The target was a MaoC family dehydratase from an unclassified Sphingobium. Its binding site lay almost entirely in loops, which presented aromatic, aliphatic and charged side chains to an antibody Fv.

Target sequence: MAGNDIVYFEDIAIGDRFDFGPLTLSREESIAFAAEFDPQPFHLTDEAAAQTHFGAIAASGWHTTALFMKMFVAAMQKEPGRQAASLGAIGVDELRWLRPVRPGDTLRGTNEVIEKTASKTRPEMGIVRNKVTIYNQDHKPVLTMIPIAMWRTRPV

Starting Fv: VH: EVQLVESGGGLVQPGGSLRLSCATSGYTIDVYNTHWMRQAPGKGLEWVAGISFDESITSYADSVKGRFTISVDKSKNTLYLQMNSLRAEDTAVYYCARSMSLGWALLIGIIDVWGQGTLVTVSS VL: DIQMTQSPSSLSASVGDRVTITCRASQDIDDYLNWYQQKPGKAPKLLIYYAKNLQSGVPSRFSGSGSGTDYTLTISSLQPEDFATYYCQQYDDLPLTFGAGTKVEIK

Predicted complex (target, then binder):
């Protein structure tokens, strides 16, 4: 099906949603990420974390944010036309880390289109805002954010 | 020294109203959630209400929902519990307490410091 | 709501005794558990947080153990100042809930 498989800006509807995950975060992965990118002591050792309000090792919030992309891409590979007209994200609004993520946690989440805006100055594209929520194995929210994506409009 | 001091307790008739205050000192409430707990005479502890440090979320025990309102005045370092439609079963010592937030708008946490309490008696 | 079942409701012990108080949650609370001490006419005082971590200034004779749904507070050698009521409290989910308390009396 030539051309009809591609999801363009006009084909996206507010309320469109899909699920991603699961993904289980290992202790080794959590510590390795933190050692390189967020080497605060409470992400690295049990002894340091026990002395904090975390009580035990917590994963970096930046690691949880990166794991969103890993799960999101894996889910999108199951719907190949969905991303063909995507021009990537230009930012994230309202990133919030809601609950500590622990080594061994299993993450999953949802993405829902909450807003779409046609560009007046660039008619070849529009802006889509998506609400992302990530949950742990107990169905408790650990992260929310609003990625802002650019999408090509349908060729004339 | 970290302190929380409750005030505003007293005797009130059923159906009446009372406002409790929790004056805080020795810390900045910008990173702490605040809770109200109560303890009926001779009974155990019960959580009543909580407010997140950024005020984005409040939560109430089912027994007080719709009757009690938790609030904060950060400029005065003071938290409040407005209690309306009071009942005999609301008779208790009321404590305020703080917890450090574990995340954005998250009320759960380690409750490390309590006030000394203020007695509310609801009786005809 | 997460129910916290605490036992025993009371106990009597001698100075120097090892005292054990148990707390069972109605579901896994992932070590999100506090232990408090409350003396008559006083506010509760935090002893243990995150099931096993000793609060600053609390004597080392106090310890916490357990996981999942079953948790224990231990006083290794009871002292006269340990006469009090002890409460467990989960903070894994709202509403925050307490055990019914354990009154420890010195013989």
């Amino acid at each position: 099906m030539a051309g009809n498989d591609i999801v363009y800006f006009e084909d996206i509807a507010i309320g469109d949603r899909f699920d991603f995950g699961p993904l289980t975060l290992s202790r080794e992965e959590s510590i390795a990420f933190a050692a390189e990118f967020d080497p605060q002591p409470f992400h690295l050792t049990d002894e340091a974390a026990a002395q904090t309000h975390f009580g035990a090792i917590a994963a970096s919030g930046w690691h949880t944010t990166a794991l969103f992309m890993k799960m999101f891409v894996a889910a999108m590979q199951k719907e190949p036309g969905r991303q063909a007209a995507s021009l990537g994200a230009i930012g994230v609004d309202e990133l919030r880390w809601l609950r500590p993520v622990r080594p061994g946690d299993t993450l999953r989440g949802t993405n829902e289109v909450i807003e779409k805006t046609a560009s007046k100055t660039r008619p070849e594209m529009g802006i889509v805002r998506n609400k992302v929520t990530i949950y742990n194995q107990d169905h408790k929210p650990v992260l929310t954010m609003i990625p802002i994506a650019m999408w090509r409009t349908r060729p004339v | 020294e970290v302190q929380l001091v409750e005030s505003g307790g007293g005797l009130v008739q059923p159906g009446g109203s009372l406002r409790l205050s929790c004056a805080t000192s020795g810390y900045t409430i910008d990173v702490y959630n605040t809770h109200w707990m109560r303890q009926a005479p001779g009974k155990g502890l019960e959580w009543v209400a909580g407010i997140s440090f950024d005020e984005s979320i409040t939560s109430y025990a089912d027994s007080v929902k719709g009757r009690f309102t938790i609030s904060v005045d950060k400029s005065k370092n003071t938290l409040y519990l407005q209690m309306n439609s009071l009942r005999a079963e609301d008779t208790a010592v009321y404590y305020c307490a703080r917890s450090m937030s574990l995340g954005w708008a998250l009320l759960i946490g380690i409750i490390d410091v309590w006030g000394q309490g203020t007695l509310v008696t609801v009786s005809s | 709501d997460i129910q916290m079942t605490q036992s025993p409701s009371s106990l009597s012990a001698s100075v120097g005794d090892r005292v054990t108080i148990t707390c069972r949650a109605s579901q896994d609370i992932d070590d999100y558990l506090n232990w408090y001490q409350q003396k008559p006419g006083k506010a509760p005082k935090l002893l243990i947080y995150y099931a096993k971590n000793l609060q600053s200034g609390v004597p080392s004779r106090f310890s916490g153990s357990g996981s999942g749904t079953d948790y224990t507070l231990t006083i290794s050698s009871l002292q006269p100042e340990d006469f009090a009521t002890y409460y467990c409290q989960q903070y894994d989910d709202l509403p925050l809930t307490f055990g019914a308390g354990t009154k420890v009396e010195i013989k």

Residues are numbered sequentially along each chain, not by an antibody scheme. All structures and outcomes described here are computed predictions, plausible but never verified by measurement.

## Variant 1

Light-chain D92->P and D93->E altered CDR-L3. D92 had formed salt bridges and backbone hydrogen bonds with target R99 and K140, while D93 had grazed K140. Predicted affinity decreased sharply, and the starting design remained the incumbent. No reliable pose emerged, possibly because proline removed the charge and constrained the backbone.

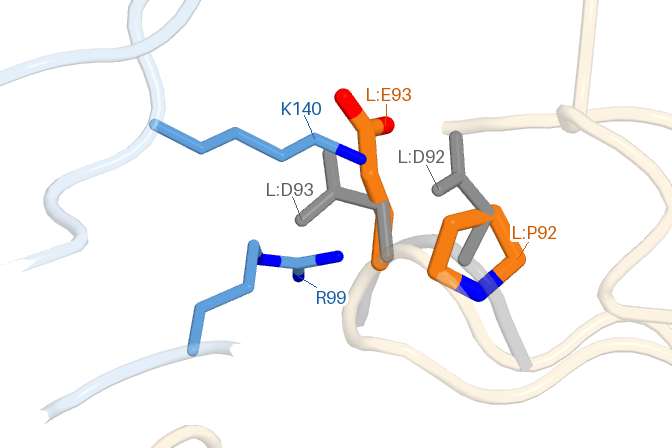
Light-chain D92->P and D93->E are overlaid on the incumbent's pose near target R99 and K140, with old side chains gray, new ones orange and target residues blue. Throughout, dashed lines are the polar contacts of just the one model drawn; a bond that most other predictions lack is treated as absent in the text.

## Variant 2

Heavy-chain L102->N in CDR-H3 accompanied light-chain Y50->F in CDR-L2. The leucine had rested on target H53 and P100, the tyrosine on target G55, A56 and R102. The pair was predicted to be harmful. Asparagine made little contact, phenylalanine lost target R102, and heavy-chain W104 lost its backbone hydrogen bond to target W97. Both the nonpolar leucine and the tyrosine hydroxyl may have mattered.

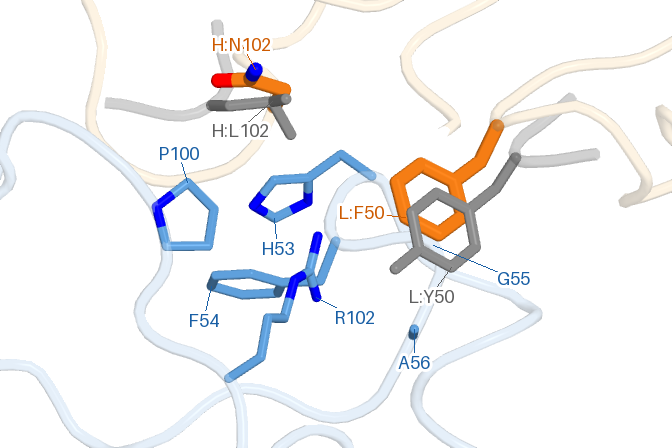
Light-chain Y50->F and heavy-chain L102->N appear with target H53, G55, A56, P100 and R102.

## Variant 3

Heavy-chain G103->Y and A105->G in CDR-H3 joined the light-chain framework swap Y49->F. G103 had brushed target W97 and L98, A105 had lacked a steady partner, and Y49 had hydrogen-bonded to the backbone of target A50. The set was predicted to be harmless but no better, and was not kept. Y103 packed against target F54 and W97 through P100, whereas F49 lost the hydrogen bond. Gain and loss may have cancelled.

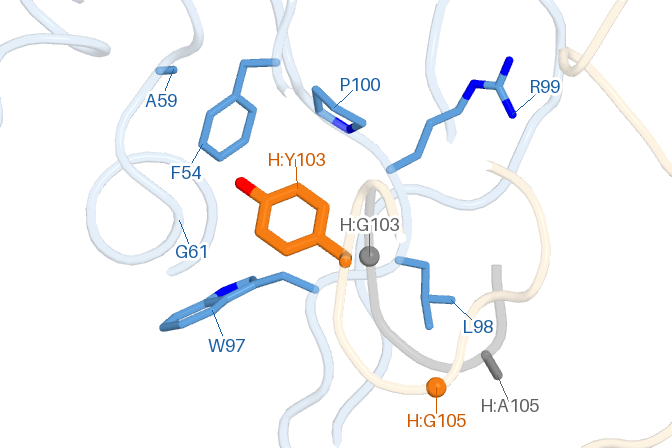
Heavy-chain G103->Y and A105->G appear with target F54 and W97 through P100.

## Variant 4

Heavy-chain L102->W and G103->L enlarged neighboring residues, the first of which had lain against target H53 and P100 while the second skimmed target W97 and L98. Predicted affinity decreased. Neither gained a partner, and heavy-chain W104 lost its backbone bond to target W97, suggesting that the bulk displaced the loop.

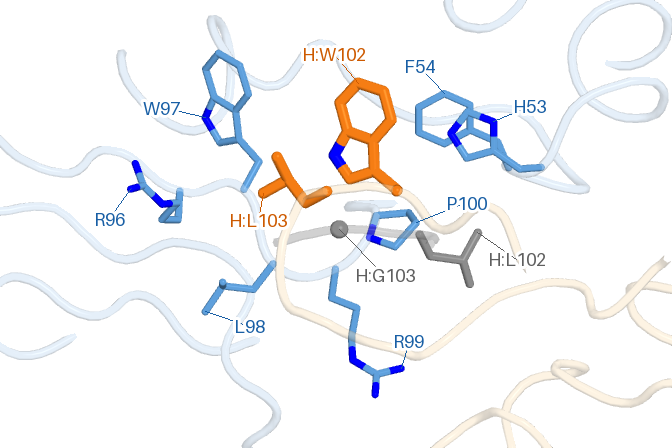
Heavy-chain L102->W and G103->L appear with target H53, W97, L98 and P100.

## Variant 5

Heavy-chain L102->Y changed the contact with target H53 and P100, and light-chain Y50->S the contact with target G55, A56 and R102. A large decrease in predicted affinity followed. The complex could not be placed reliably, but serine was probably too small to replace the ring.

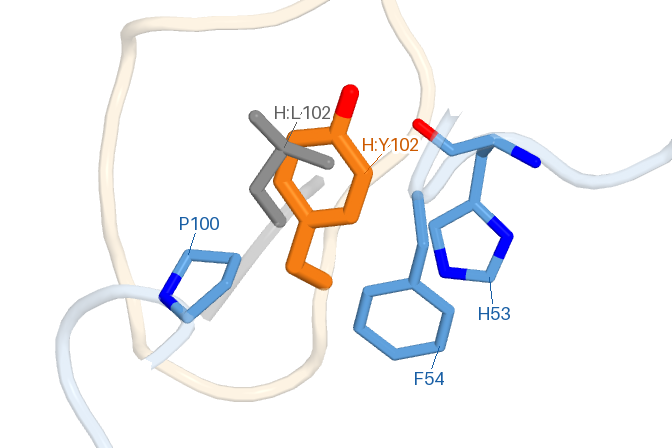
Heavy-chain L102->Y is overlaid on the incumbent's pose near target H53, F54 and P100.

## Variant 6

Light-chain Y32->R in CDR-L1 came with light-chain D93->N. Y32 had hydrogen-bonded to target R102, and D93 had just reached target K140. These swaps were predicted to be very harmful. No dependable pose resulted, perhaps because a more positive light chain suited this basic patch poorly.

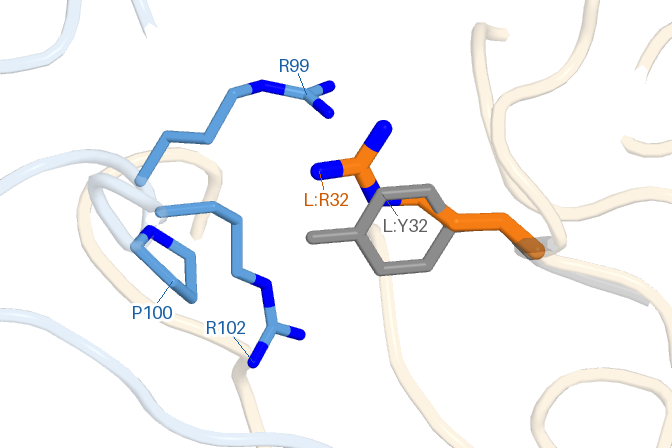
Light-chain Y32->R is overlaid on the incumbent's pose near target R99, P100 and R102.

## Variant 7

Light-chain Y49->D and Y50->F replaced adjacent tyrosines, one bonded to the backbone of target A50 and the other lying on target G55, A56 and R102. Predicted affinity decreased steeply. The pose was uncertain, though losing a ring and both hydroxyls plausibly undermined contact with this loop.

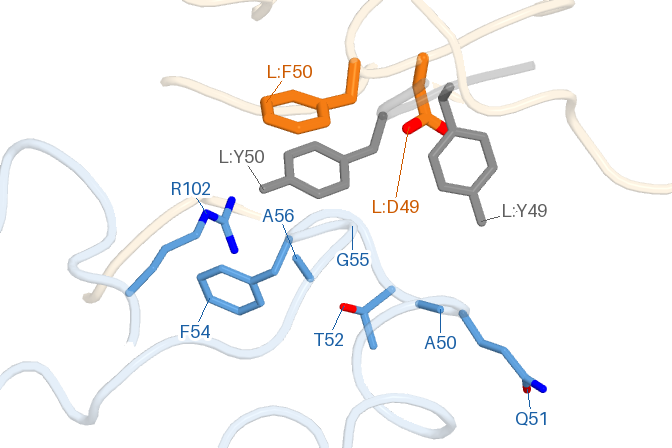
Light-chain Y49->D and Y50->F appear with target A50, T52, G55, A56 and R102.

## Variant 8

Heavy-chain I108->D in CDR-H3 was combined with light-chain D30->H in CDR-L1 and light-chain Y49->F. I108 had grazed target R99, D30 had sat near the like-charged target D138, and Y49 had bonded to target A50. Predicted affinity increased, and this variant became the incumbent.

H30 packed against and hydrogen-bonded to target D138, F49 met target T52, and D108 had no steady partner. Light-chain D93 gained a salt bridge to target K140, although heavy-chain W104 lost its backbone bond to target W97. Replacing repulsion with a hydrogen bond was the likeliest benefit, but no swap was tested alone.

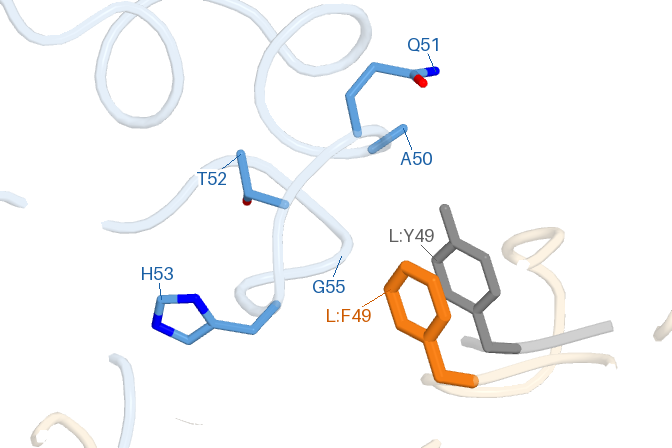
Light-chain Y49->F appears with target A50, T52 and H53.

## Variant 9

The swaps were heavy-chain S101->T and W104->L, with light-chain Y50->A. In the new incumbent, S101 had brushed target H53, and W104 had contacted target F54, G61, W97, R99 and P100. Y50 had covered target G55, A56 and R102, hydrogen-bonding to the last. The combination was predicted to be very harmful. T101 had no steady contact, L104 kept only target W97, and the alanine scarcely reached target G55. Removing two large rings probably cost too much packing.

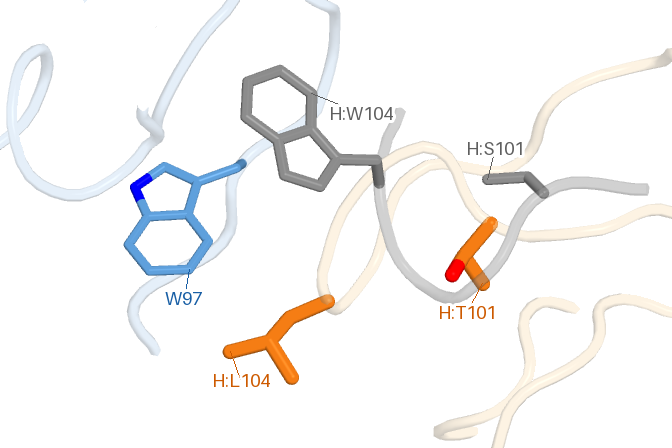
Heavy-chain W104->L and S101->T appear with target W97, the old binder overlaid on the new pose.

## Variant 10

Light-chain Y32->W and Y50->L replaced the tyrosines that had engaged, respectively, target R99 and target G55, A56 and R102. Predicted affinity decreased greatly. The pose shifted, leaving W32 on target P100 and L50 on target G55 alone. Losing these contacts with both arginines may explain the result.

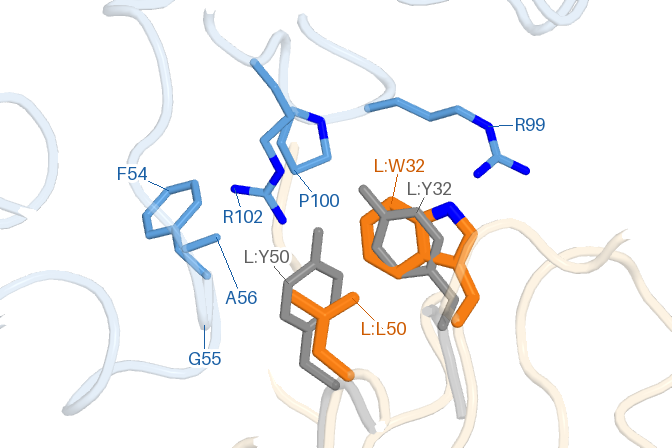
Light-chain Y32->W and Y50->L appear with target G55, R99, P100 and R102.

## Variant 11

Heavy-chain L106->D in CDR-H3 accompanied light-chain Y50->W and N53->S in CDR-L2. L106 had skimmed target L98, Y50 had hydrogen-bonded to target R102, and N53 to the backbone of target A50 and G55. Together they were predicted to be strongly harmful. W50 preserved the tyrosine's packing, but neither it nor S53 kept those hydrogen bonds, and D106 set a charge against the nonpolar target L98. Packing alone was apparently insufficient.

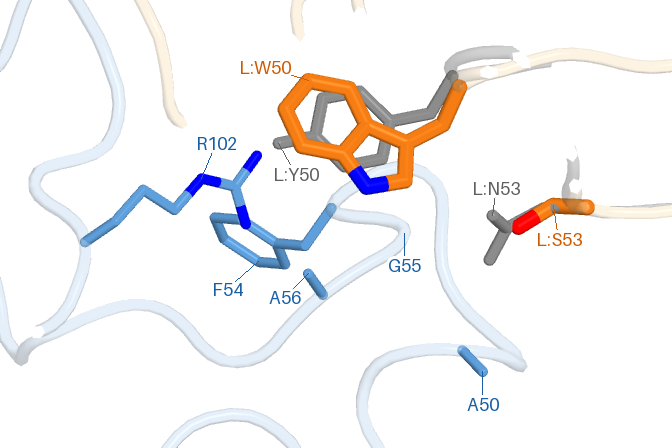
Light-chain Y50->W and N53->S appear with target A50, G55, A56 and R102.

## Variant 12

Heavy-chain G103->Y and A105->G were applied to the incumbent, where G103 had no steady contact and A105 had a backbone hydrogen bond to target L98. The pair was predicted to be helpful and was carried forward.

The pose shifted, and Y103 lay against target F54 and W97 through P100. G105 made no steady contact, but heavy-chain W104 regained its backbone bond to target W97, and heavy-chain L102 met target H53 and F54. Tyrosine probably filled unused space, perhaps aided by glycine's flexibility. The neutral result of variant 3 suggested that the benefit depended on the surrounding sequence.

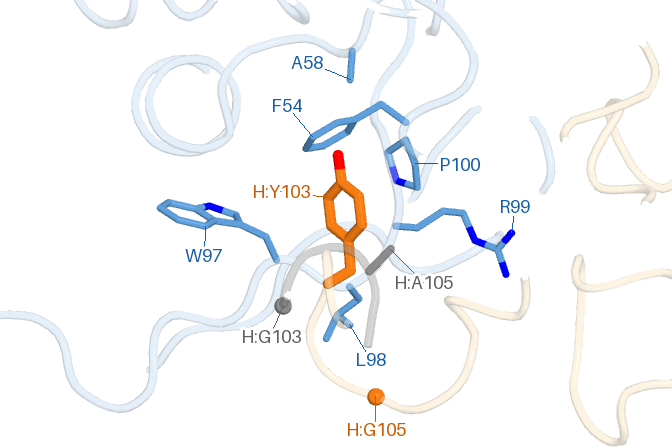
Heavy-chain G103->Y and A105->G appear with target F54 and W97 through P100, the old binder overlaid on the new pose.

## Variant 13

Heavy-chain L102->F and Y103->W joined light-chain Y32->K. L102 had touched target H53 and F54, Y103 target F54 and W97 through P100, and Y32 target P100 and R102. Predicted affinity decreased sharply. No trustworthy pose was found. Larger rings may have crowded the site, or the target's arginines may have repelled the lysine.

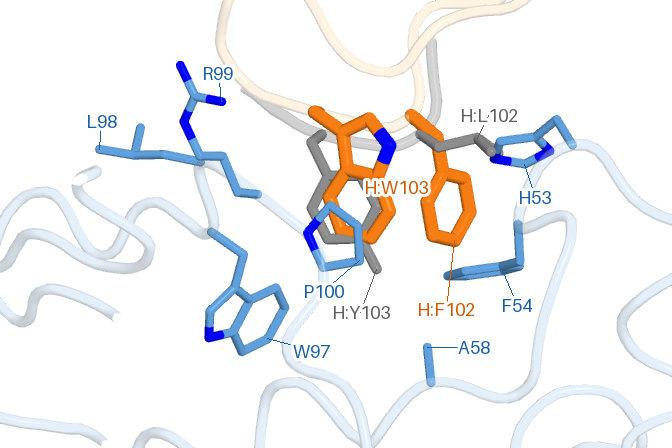
Heavy-chain L102->F and Y103->W appear with target H53, F54 and W97 through P100.

## Variant 14

Heavy-chain Y103->G and light-chain H30->D and F49->Y restored starting residues. Y103 had spanned target F54 and W97 through P100, H30 had bonded to target D138, and F49 had rested on target T52 and H53. The reversion was predicted to be very harmful. Y49 recovered its bond to target A50, but G103 merely grazed target W97, and D30 again faced target D138. Lost packing and renewed repulsion likely outweighed that bond.

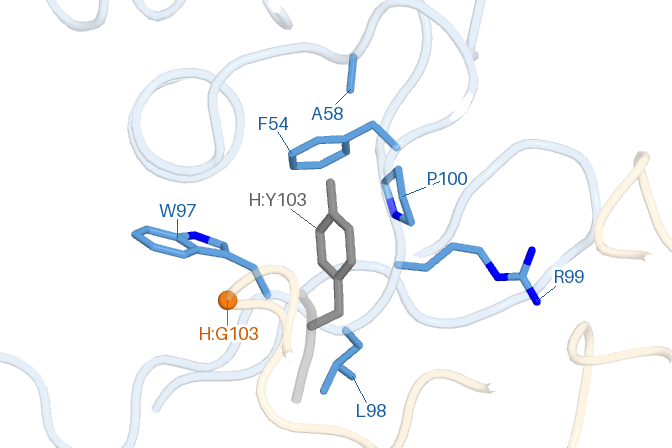
Heavy-chain Y103->G appears with target F54 and W97 through P100.

## Variant 15

Heavy-chain W104->M and L107->F came with light-chain Y50->R. W104 had packed against target R96 and L98, L107 had brushed target R99, and Y50 had engaged target G55, A56 and R102. The decrease in predicted affinity was large. M104 kept the backbone bond to target W97 but lost L98, while F107 gained target R99 and P100. R50 put a positive charge beside target R102 in place of a hydrogen bond, a probable penalty.

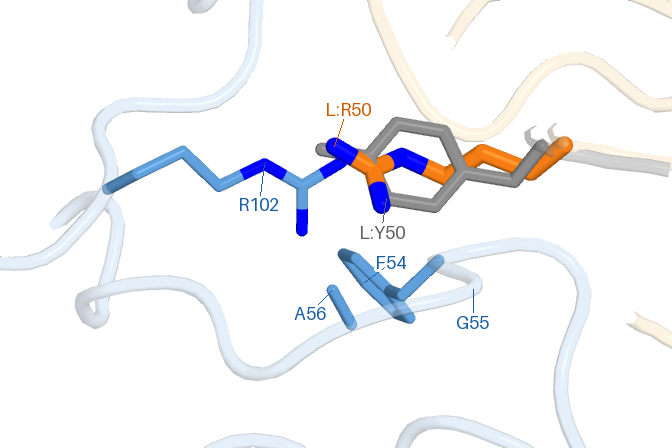
Light-chain Y50->R appears with target G55, A56 and R102.

## The resulting design

Variant 12 was the best overall, with predicted affinity far above that of the start. It carried heavy-chain G103->Y, A105->G and I108->D, and light-chain D30->H and Y49->F.

Final Fv: VH: EVQLVESGGGLVQPGGSLRLSCATSGYTIDVYNTHWMRQAPGKGLEWVAGISFDESITSYADSVKGRFTISVDKSKNTLYLQMNSLRAEDTAVYYCARSMSLYWGLLDGIIDVWGQGTLVTVSS VL: DIQMTQSPSSLSASVGDRVTITCRASQDIHDYLNWYQQKPGKAPKLLIFYAKNLQSGVPSRFSGSGSGTDYTLTISSLQPEDFATYYCQQYDDLPLTFGAGTKVEIK

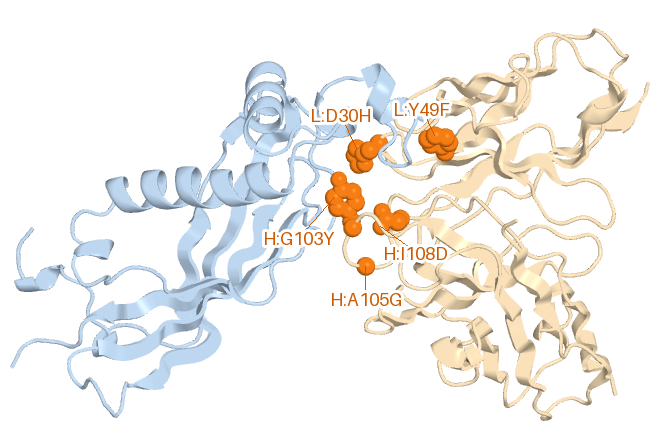
The final complex shows the target in pale blue and the binder in pale orange, with side chains that differ from the start as orange spheres.

Because swaps always came in groups, preferences at single positions remained inferences. In the heavy chain, the predictions favored leucine at 102 against target H53 and F54, tyrosine at 103 across target F54 and W97 through P100, and tryptophan at 104 along target R96 through L98, followed by glycine.

In the light chain, they favored histidine at 30 beside target D138, and tyrosines at 32 and 50 that both packed and hydrogen-bonded to target R102. They also favored an aromatic ring at 49, asparagine at 53 to bond with the target backbone, and aspartates at 92 and 93 facing the basic patch of target R99 and K140. They argued against placing like charges near target D138 or R102, enlarging heavy-chain L102, and replacing heavy-chain W104 or light-chain Y50.